Scientist: The target is UPF0250 protein MCA0107 from Methylococcus: MSLDALLEFPCEFPIKVFGPAEGDFAASVEAAVRLAAPELEELGVAVRASGGGRFVAVTVTFIASSQAQIEAIYQRIGTLPGVLMVL

The starting nanobody, numbered sequentially along the chain, is: EVQLVESGGGLVQPGGSLRLSCAASGRTSGIFLLGWFRQAPGKGRELVASIRVSDGSTYYPDSVEGRFTISRDNAKRMVYLQMNSLRAEDTAVYYCAANRLDDDGVFSHYWGQGTQVTVSS

The two are predicted to dock like this:
């Protein structure tokens, strides 16, 4: 049975993205979310140094309005240069 | 969809080595990132190795760089984590993870069930 296909919208949805500490990776993640979902009003961004400072874990949190919106966001984040894993 | 099954965990002395395996099955086409996480008791999951399918590039945090190596055997649909010079702080459950984009661009992520690694004298 599908567990993820039964989200009730609107809902708060977090995505965690691991990427390089150098450069502006967190800014790239935020920009990717905004490009994929320009209709979003609020976007929570939390950044943690990870891997002894070698990488960052970026958590973006938003109010998702549909499954298609979530998928568009994931797709754009997943193709960012240097992404190490998306959850 | 995709199933990930880890194996190879166990008890090892400090300074020892283990090789973890992750068998991927199901609809594995479109997997573009693979990695290993670990979770020590009372802590969150920590990324310890990542490999990009397209170019084979790898990444490791400072805590394991030089000691751990991620690799793939695409023909066998296997991902490995070679762990050398193990320390007590490497004790954790180790999880395999994958990111997949299908032909329609739909993203999914997957976890295995985990395999226990215990480093003790």
């Amino acid at each position: 049975m599908s567990l993820d296909a039964l989200l009730e919208f609107p809902c708060e949805f977090p995505i965690k993205v691991f990427g390089p500490a150098e450069g502006d990776f967190a800014a790239s993640v935020e920009a990717a979310v905004r490009l994929a979902a320009p209709e979003l009003e609020e976007l929570g961004v939390a950044v943690r140094a990870s891997g002894g400072g070698r990488f960052v874990a970026v958590t973006v949190t938003f109010i998702a309005s549909s499954q298609a919106q979530i998928e568009a966001i994931y797709q754009r984040i997943g193709t960012l240069p240097g992404v190490l894993m998306v959850l | 969809e995709v199933q990930l099954v880890e194996s190879g965990g166990g008890l090892v002395q400090p300074g020892g080595s283990l090789r973890l395996s992750c068998a991927a099955s199901g609809r594995t086409s479109g997997i573009f990132l693979l990695g290993w996480f670990r979770q020590a008791p009372g802590k969150g999951r920590e990324l310890v190795a990542s490999i990009r399918v397209s170019d084979g590039s790898t990444y490791y945090p400072d805590s394991v760089e030089g000691r751990f190596t991620i690799s793939r055997d695409n023909a066998k649909r296997m991902v490995y984590l070679q762990m050398n010079s193990l320390r007590a702080e490497d004790t954790a459950v180790y999880y395999c993870a994958a990111n997949r984009l299908d032909d329609d661009g739909v993203f999914s992520h997957y976890w295995g069930q985990g395999t226990q690694v215990t480093v003790s004298s």

Colleague: Every structure and binding effect here comes from computational prediction, not measurement.

Scientist: What does L34V do? The binder's Leu34, in CDR1, only grazes the target's Met85.

Colleague: It ranks higher than the start and becomes the working design. Valine grazes Met85 too, so the contacts don't explain the gain.

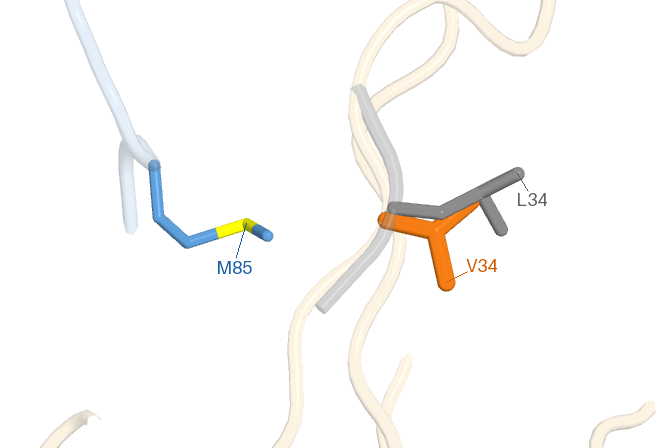
L34V beside the target's Met85, with the old side chain gray, the new one orange and target residues blue. Each close-up shows one of several predicted models, with close polar atoms joined by dashes; the discussion ignores those that don't recur across predictions.

Scientist: And L101I in CDR3, where leucine rests against the target's Gln75?

Colleague: That scores below the working design, so leucine stays. Isoleucine leaves Gln75 and just brushes the target's Thr79, although the binder's Gly105 gains a backbone hydrogen bond to Gln75. Branching nearer the backbone may fit this helix less well.

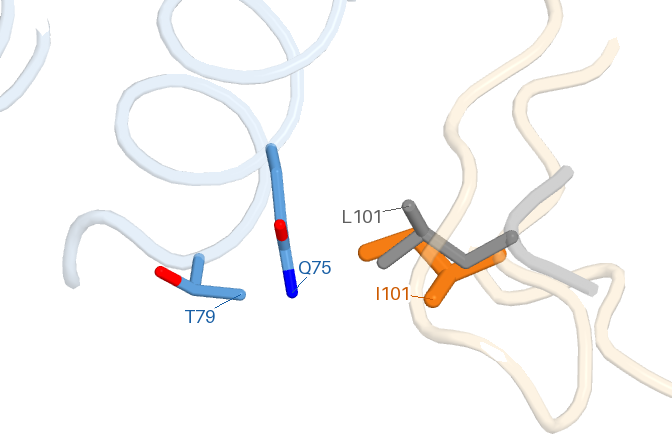
L101I with the target's Gln75 and Thr79.

Scientist: In CDR1, Leu33 lies against the target's Val83, Leu84 and Met85. How does L33V fare?

Colleague: It is expected to enhance affinity and is carried forward. Valine keeps Leu84 and Met85 but releases Val83. Elsewhere on the binder, Leu47 trades Phe55 and Leu84 for Met85, Arg52 reaches Gly82, and Tyr59 gains Phe18 as Phe37 loses it. The shorter side chain probably lets the nanobody settle differently against the strand.

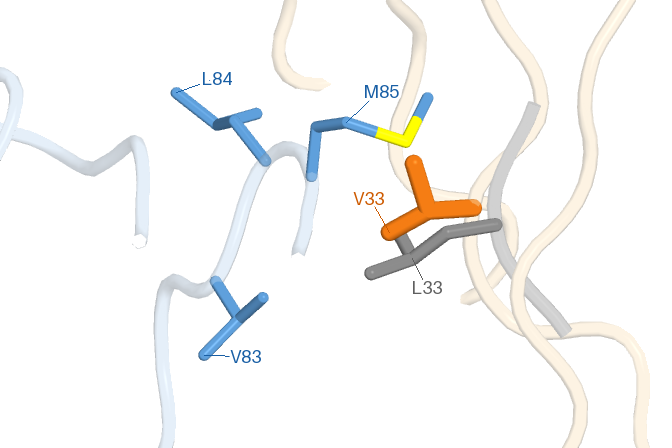
L33V with the target's Val83, Leu84 and Met85.

Scientist: What about V106T? This CDR3 valine has no steady contact with the target.

Colleague: The variant ranks far lower and is dropped. Threonine makes no lasting contact either, yet the binder's Tyr59 loses Phe18 and its hydrogen bond to the target's Ser50, and Leu47 moves from Met85 to Phe55. A polar group here might disturb the loop, but the cause is unclear.

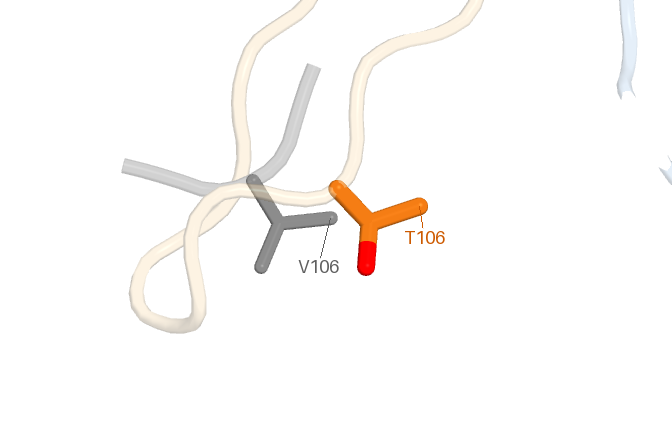
V106T, with no target residue close enough to draw.

Scientist: Its neighbour Phe107 sits against the target's Tyr74 and Val86. What happens with F107P?

Colleague: That is a much poorer predicted binder, so phenylalanine remains. Proline keeps Tyr74 but not Val86, and in CDR1, Phe32 loses Gly78 and Val33 loses Leu84. Proline probably cannot span helix and strand as the aromatic ring does, and it also constrains the backbone.

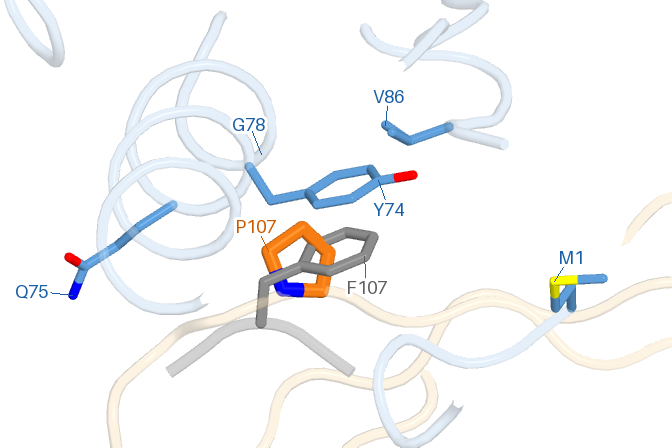
F107P with the target's Met1, Tyr74, Gln75, Gly78 and Val86.

Scientist: And S108A, at a CDR3 serine that doesn't consistently touch the target?

Colleague: It scores far below the working design and is discarded. Alanine also stays clear of the target. The binder's Ala97 gains Met85, but Leu47 loses it, and Tyr59 again loses Phe18 and its hydrogen bond. The serine hydroxyl may support the loop, though the contacts don't establish that.

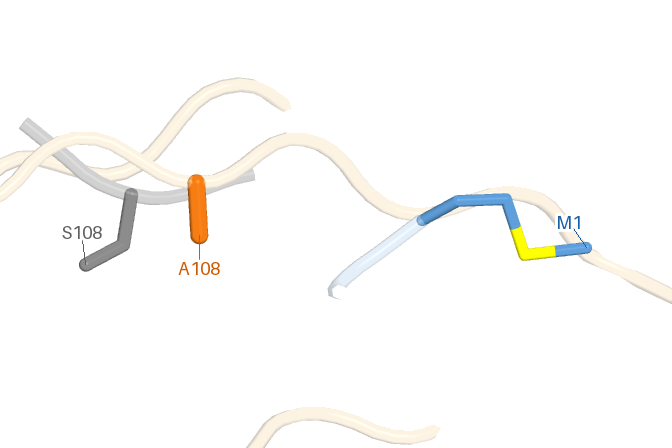
S108A with the target's Met1.

Scientist: What of T58W/H109K? Thr58 in CDR2 skims the target's Phe55 and Leu84, while His109 in CDR3 skims Met1, Leu3 and Tyr74.

Colleague: The pair ranks higher, and both join the working design. Tryptophan lies against Phe55, while lysine hydrogen-bonds to Tyr74 and runs alongside the target's Leu87. A broad ring suits an aromatic partner, and lysine offers a greasy stem with a polar tip. Either mutation or both could account for the gain.

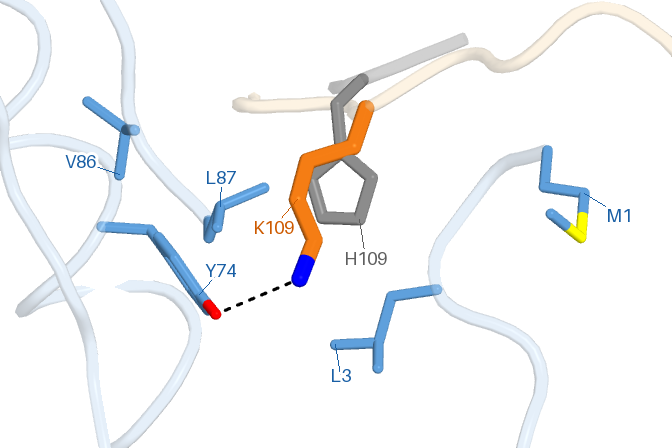
H109K with the target's Met1, Leu3, Tyr74, Val86 and Leu87.

Scientist: Tyr59 in CDR2 contacts the target's Phe18, Phe55 and Leu84 and hydrogen-bonds to its Ser50. What does Y59G do?

Colleague: It is expected to reduce affinity sharply, so tyrosine stays. Glycine retains only a faint touch on Phe55, and the binder's Trp58 loses that residue. Removing the side chain presumably leaves this hydrophobic patch poorly covered, besides forfeiting the hydrogen bond.

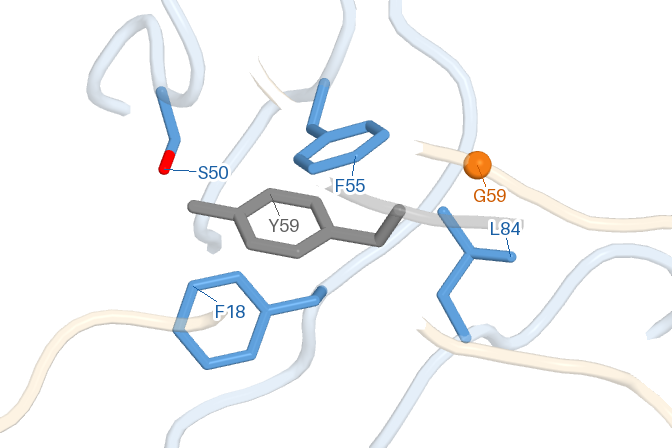
Y59G with the target's Phe18, Ser50, Phe55 and Leu84.

Scientist: How about R52F? This CDR2 arginine leans on the target's Gly82 and hydrogen-bonds to the backbone of Val83.

Colleague: It ranks far lower and is set aside. The prediction cannot place this variant reliably, so its contacts are unknown. Phenylalanine's side chain cannot donate that hydrogen bond, which is a plausible cause.

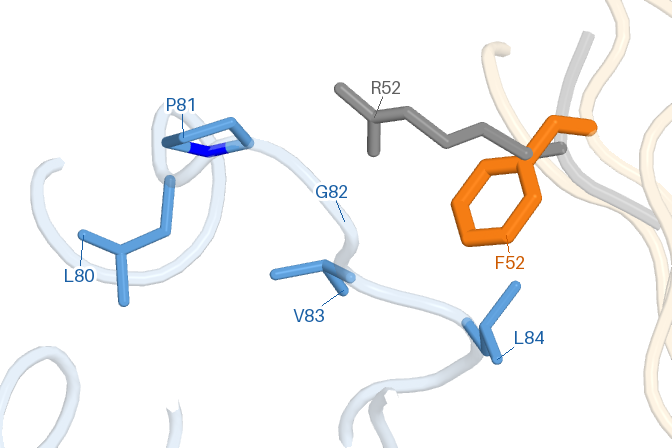
R52F laid onto the working design's pose, with the target's Leu80, Pro81, Gly82, Val83 and Leu84.

Scientist: V33L restores the original leucine, where valine now touches the target's Leu84 and Met85. How does it compare?

Colleague: It scores far below the working design, which keeps valine. Leucine regains Val83, but the binder's Leu47 loses Met85, Arg52 loses Gly82 and Trp58 loses Phe55. As in the earlier comparison, extra bulk here seems to cost its neighbours their fit.

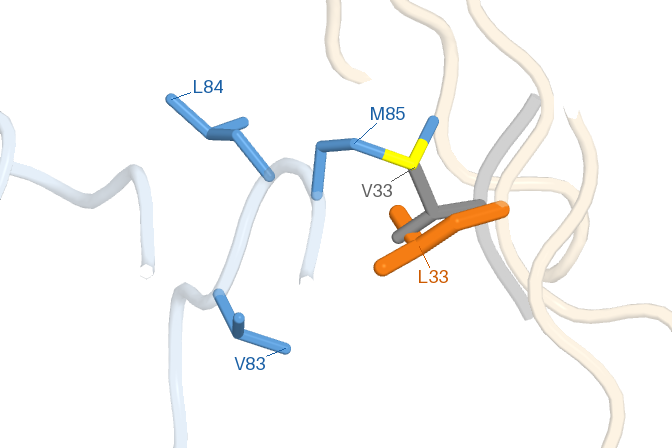
V33L with the target's Val83, Leu84 and Met85.

Scientist: And S57W/Y59F in CDR2? Ser57 grazes the target's Leu84, and Tyr59 has its hydrophobic patch and hydrogen bond.

Colleague: Together they make a far poorer predicted binder, and neither is kept. Tryptophan settles on Leu84. Phenylalanine touches the target's Gly51, Phe55 and Leu84, but loses Phe18 and the bond to Ser50. The binder's Arg52 also lets go of Gly82 and Val83. The missing hydroxyl, the added bulk or both could be responsible.

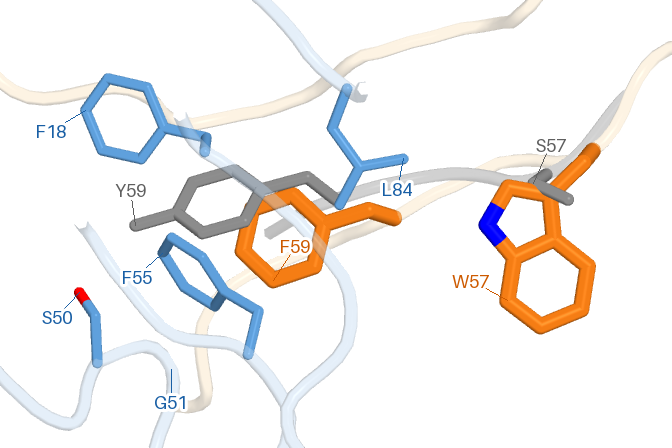
S57W/Y59F with the target's Phe18, Ser50, Gly51, Phe55 and Leu84.

Scientist: What about Y59K, putting lysine where the ring meets the target's Phe18, Phe55 and Leu84?

Colleague: That ranks much lower, and the working design is unchanged. Lysine reaches Phe55 and Leu84 but neither Phe18 nor the target's Ser50, and the binder's Arg52 loses its hydrogen bond to Val83. A flexible charged chain seems a poor substitute for tyrosine's flat face and hydroxyl.

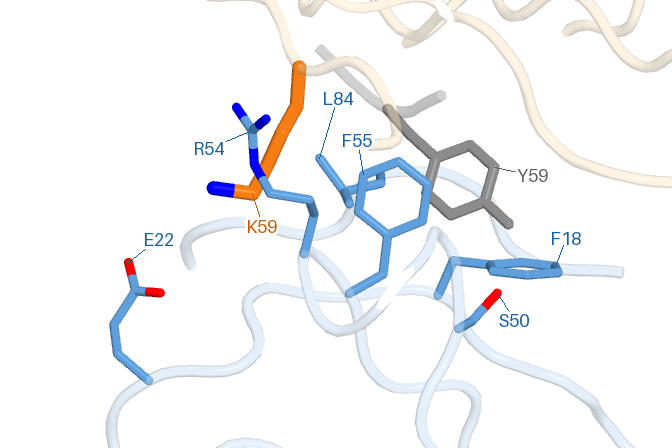
Y59K with the target's Phe18, Glu22, Ser50, Arg54, Phe55 and Leu84.

Scientist: Gly35 in CDR1 only brushes the target's Met85. What comes of G35L?

Colleague: It is expected to reduce affinity, so glycine stays. Leucine does contact Met85, but the binder's Val33 loses it, Leu47 loses Phe18 and Trp58 loses Phe55. The new side chain probably crowds an area its neighbours already fill.

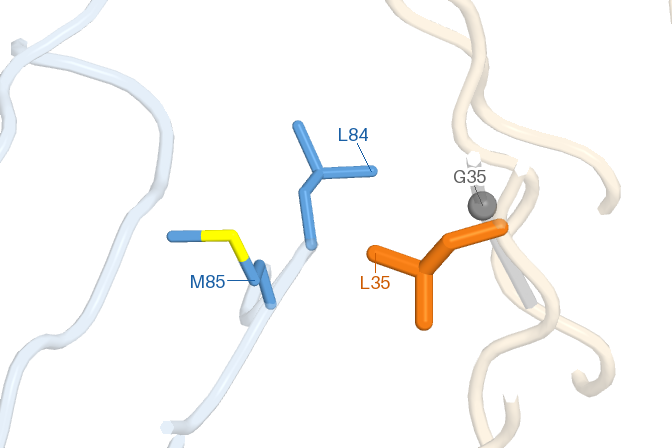
G35L with the target's Leu84 and Met85.

Scientist: And W58G, removing the CDR2 ring that rests on the target's Phe55?

Colleague: It scores below the working design and is not adopted. Glycine has no steady target contact, and the binder's Arg52 loses Gly82 and Val83. This suggests tryptophan contributes, although a comparison with glycine cannot show how much it added over threonine.

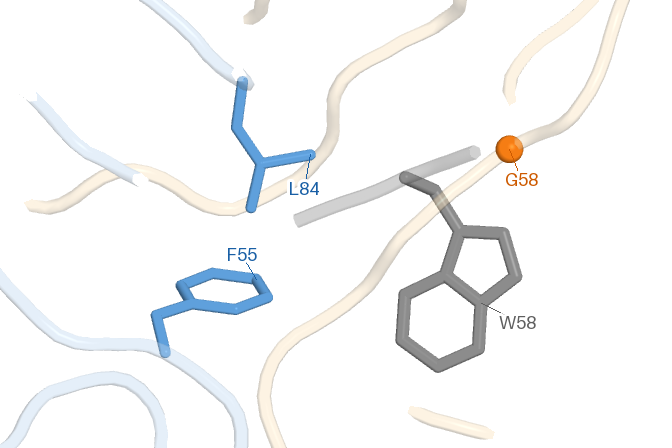
W58G with the target's Phe55 and Leu84.

Scientist: How does S50W/Y59Q do? The binder's own Ser50, in CDR2, hydrogen-bonds to the backbone of the target's Leu84, which Tyr59 also touches along with Phe18 and Phe55.

Colleague: The pair ranks far lower and is dropped, with no dependable binding arrangement predicted. Tryptophan may be too large for serine's place, and glutamine lacks tyrosine's ring, but their effects can't be separated.

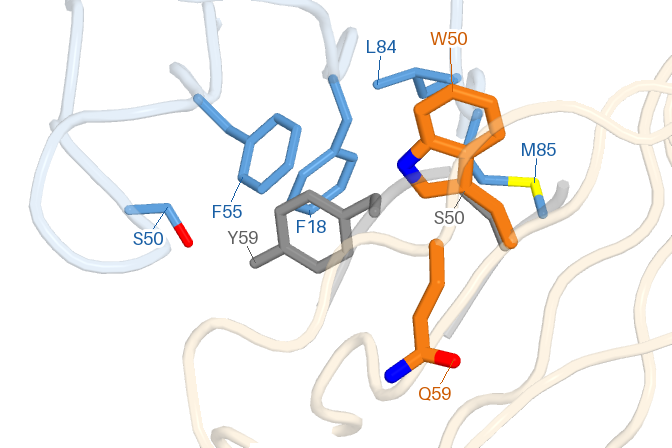
S50W/Y59Q laid onto the working design's pose, with the target's Phe18, Ser50, Phe55, Leu84 and Met85.

Scientist: What does Y59R do in place of tyrosine's hydrophobic contacts and its bond to the target's Ser50?

Colleague: It is a much poorer predicted binder, so tyrosine is retained. Arginine touches the target's Pro20, Phe55 and Leu84, forms a salt bridge with Glu22 and hydrogen-bonds to the backbone of Arg54. Those gains apparently don't make up for losing Phe18 and Ser50, as every replacement with a reliable pose does here.

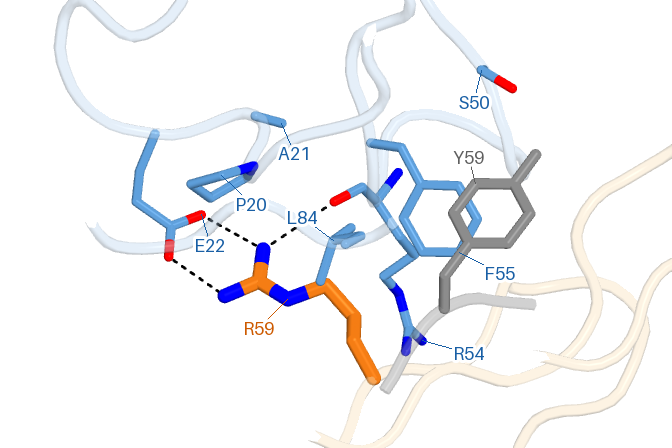
Y59R with the target's Pro20, Ala21, Glu22, Ser50, Arg54, Phe55 and Leu84.

Scientist: Which design is best overall?

Colleague: The one carrying L33V/L34V/T58W/H109K, which ranks far above the start and has a confidently predicted interface: EVQLVESGGGLVQPGGSLRLSCAASGRTSGIFVVGWFRQAPGKGRELVASIRVSDGSWYYPDSVEGRFTISRDNAKRMVYLQMNSLRAEDTAVYYCAANRLDDDGVFSKYWGQGTQVTVSS

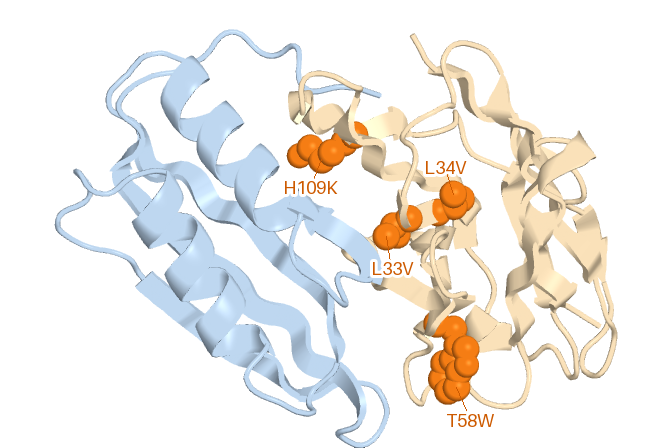
The final complex, target pale blue and binder pale orange, with side chains that differ from the start as orange spheres.

Scientist: So what does this target want from a binder?

Colleague: The predictions favor close hydrophobic cover of the target's strand from Leu84 to Leu87 and the nearby Phe18 and Phe55. On the binder, that means compact valines at 33 and 34, tryptophan at 58 and tyrosine at 59, supported by framework residues Phe37, Leu47 and Trp111. Against the target's helix, they favor the binder's Leu101 and Phe107, with Lys109 bonding to Tyr74, though lysine's own benefit was never isolated.

Polar side chains anchor this surface. The binder's Ser50, Arg52 and Asn99 hydrogen-bond to the target's backbone at Leu84, Val83 and Val86 respectively, and its Glu65 pairs with the target's Arg54.

The predictions argue against extra bulk at binder positions 33 and 35, removing the rings at 58, 59 or 107, and replacing Arg52 with phenylalanine. They also favor leaving Val106 and Ser108 alone, since even small changes there rank far lower despite neither residue steadily touching the target.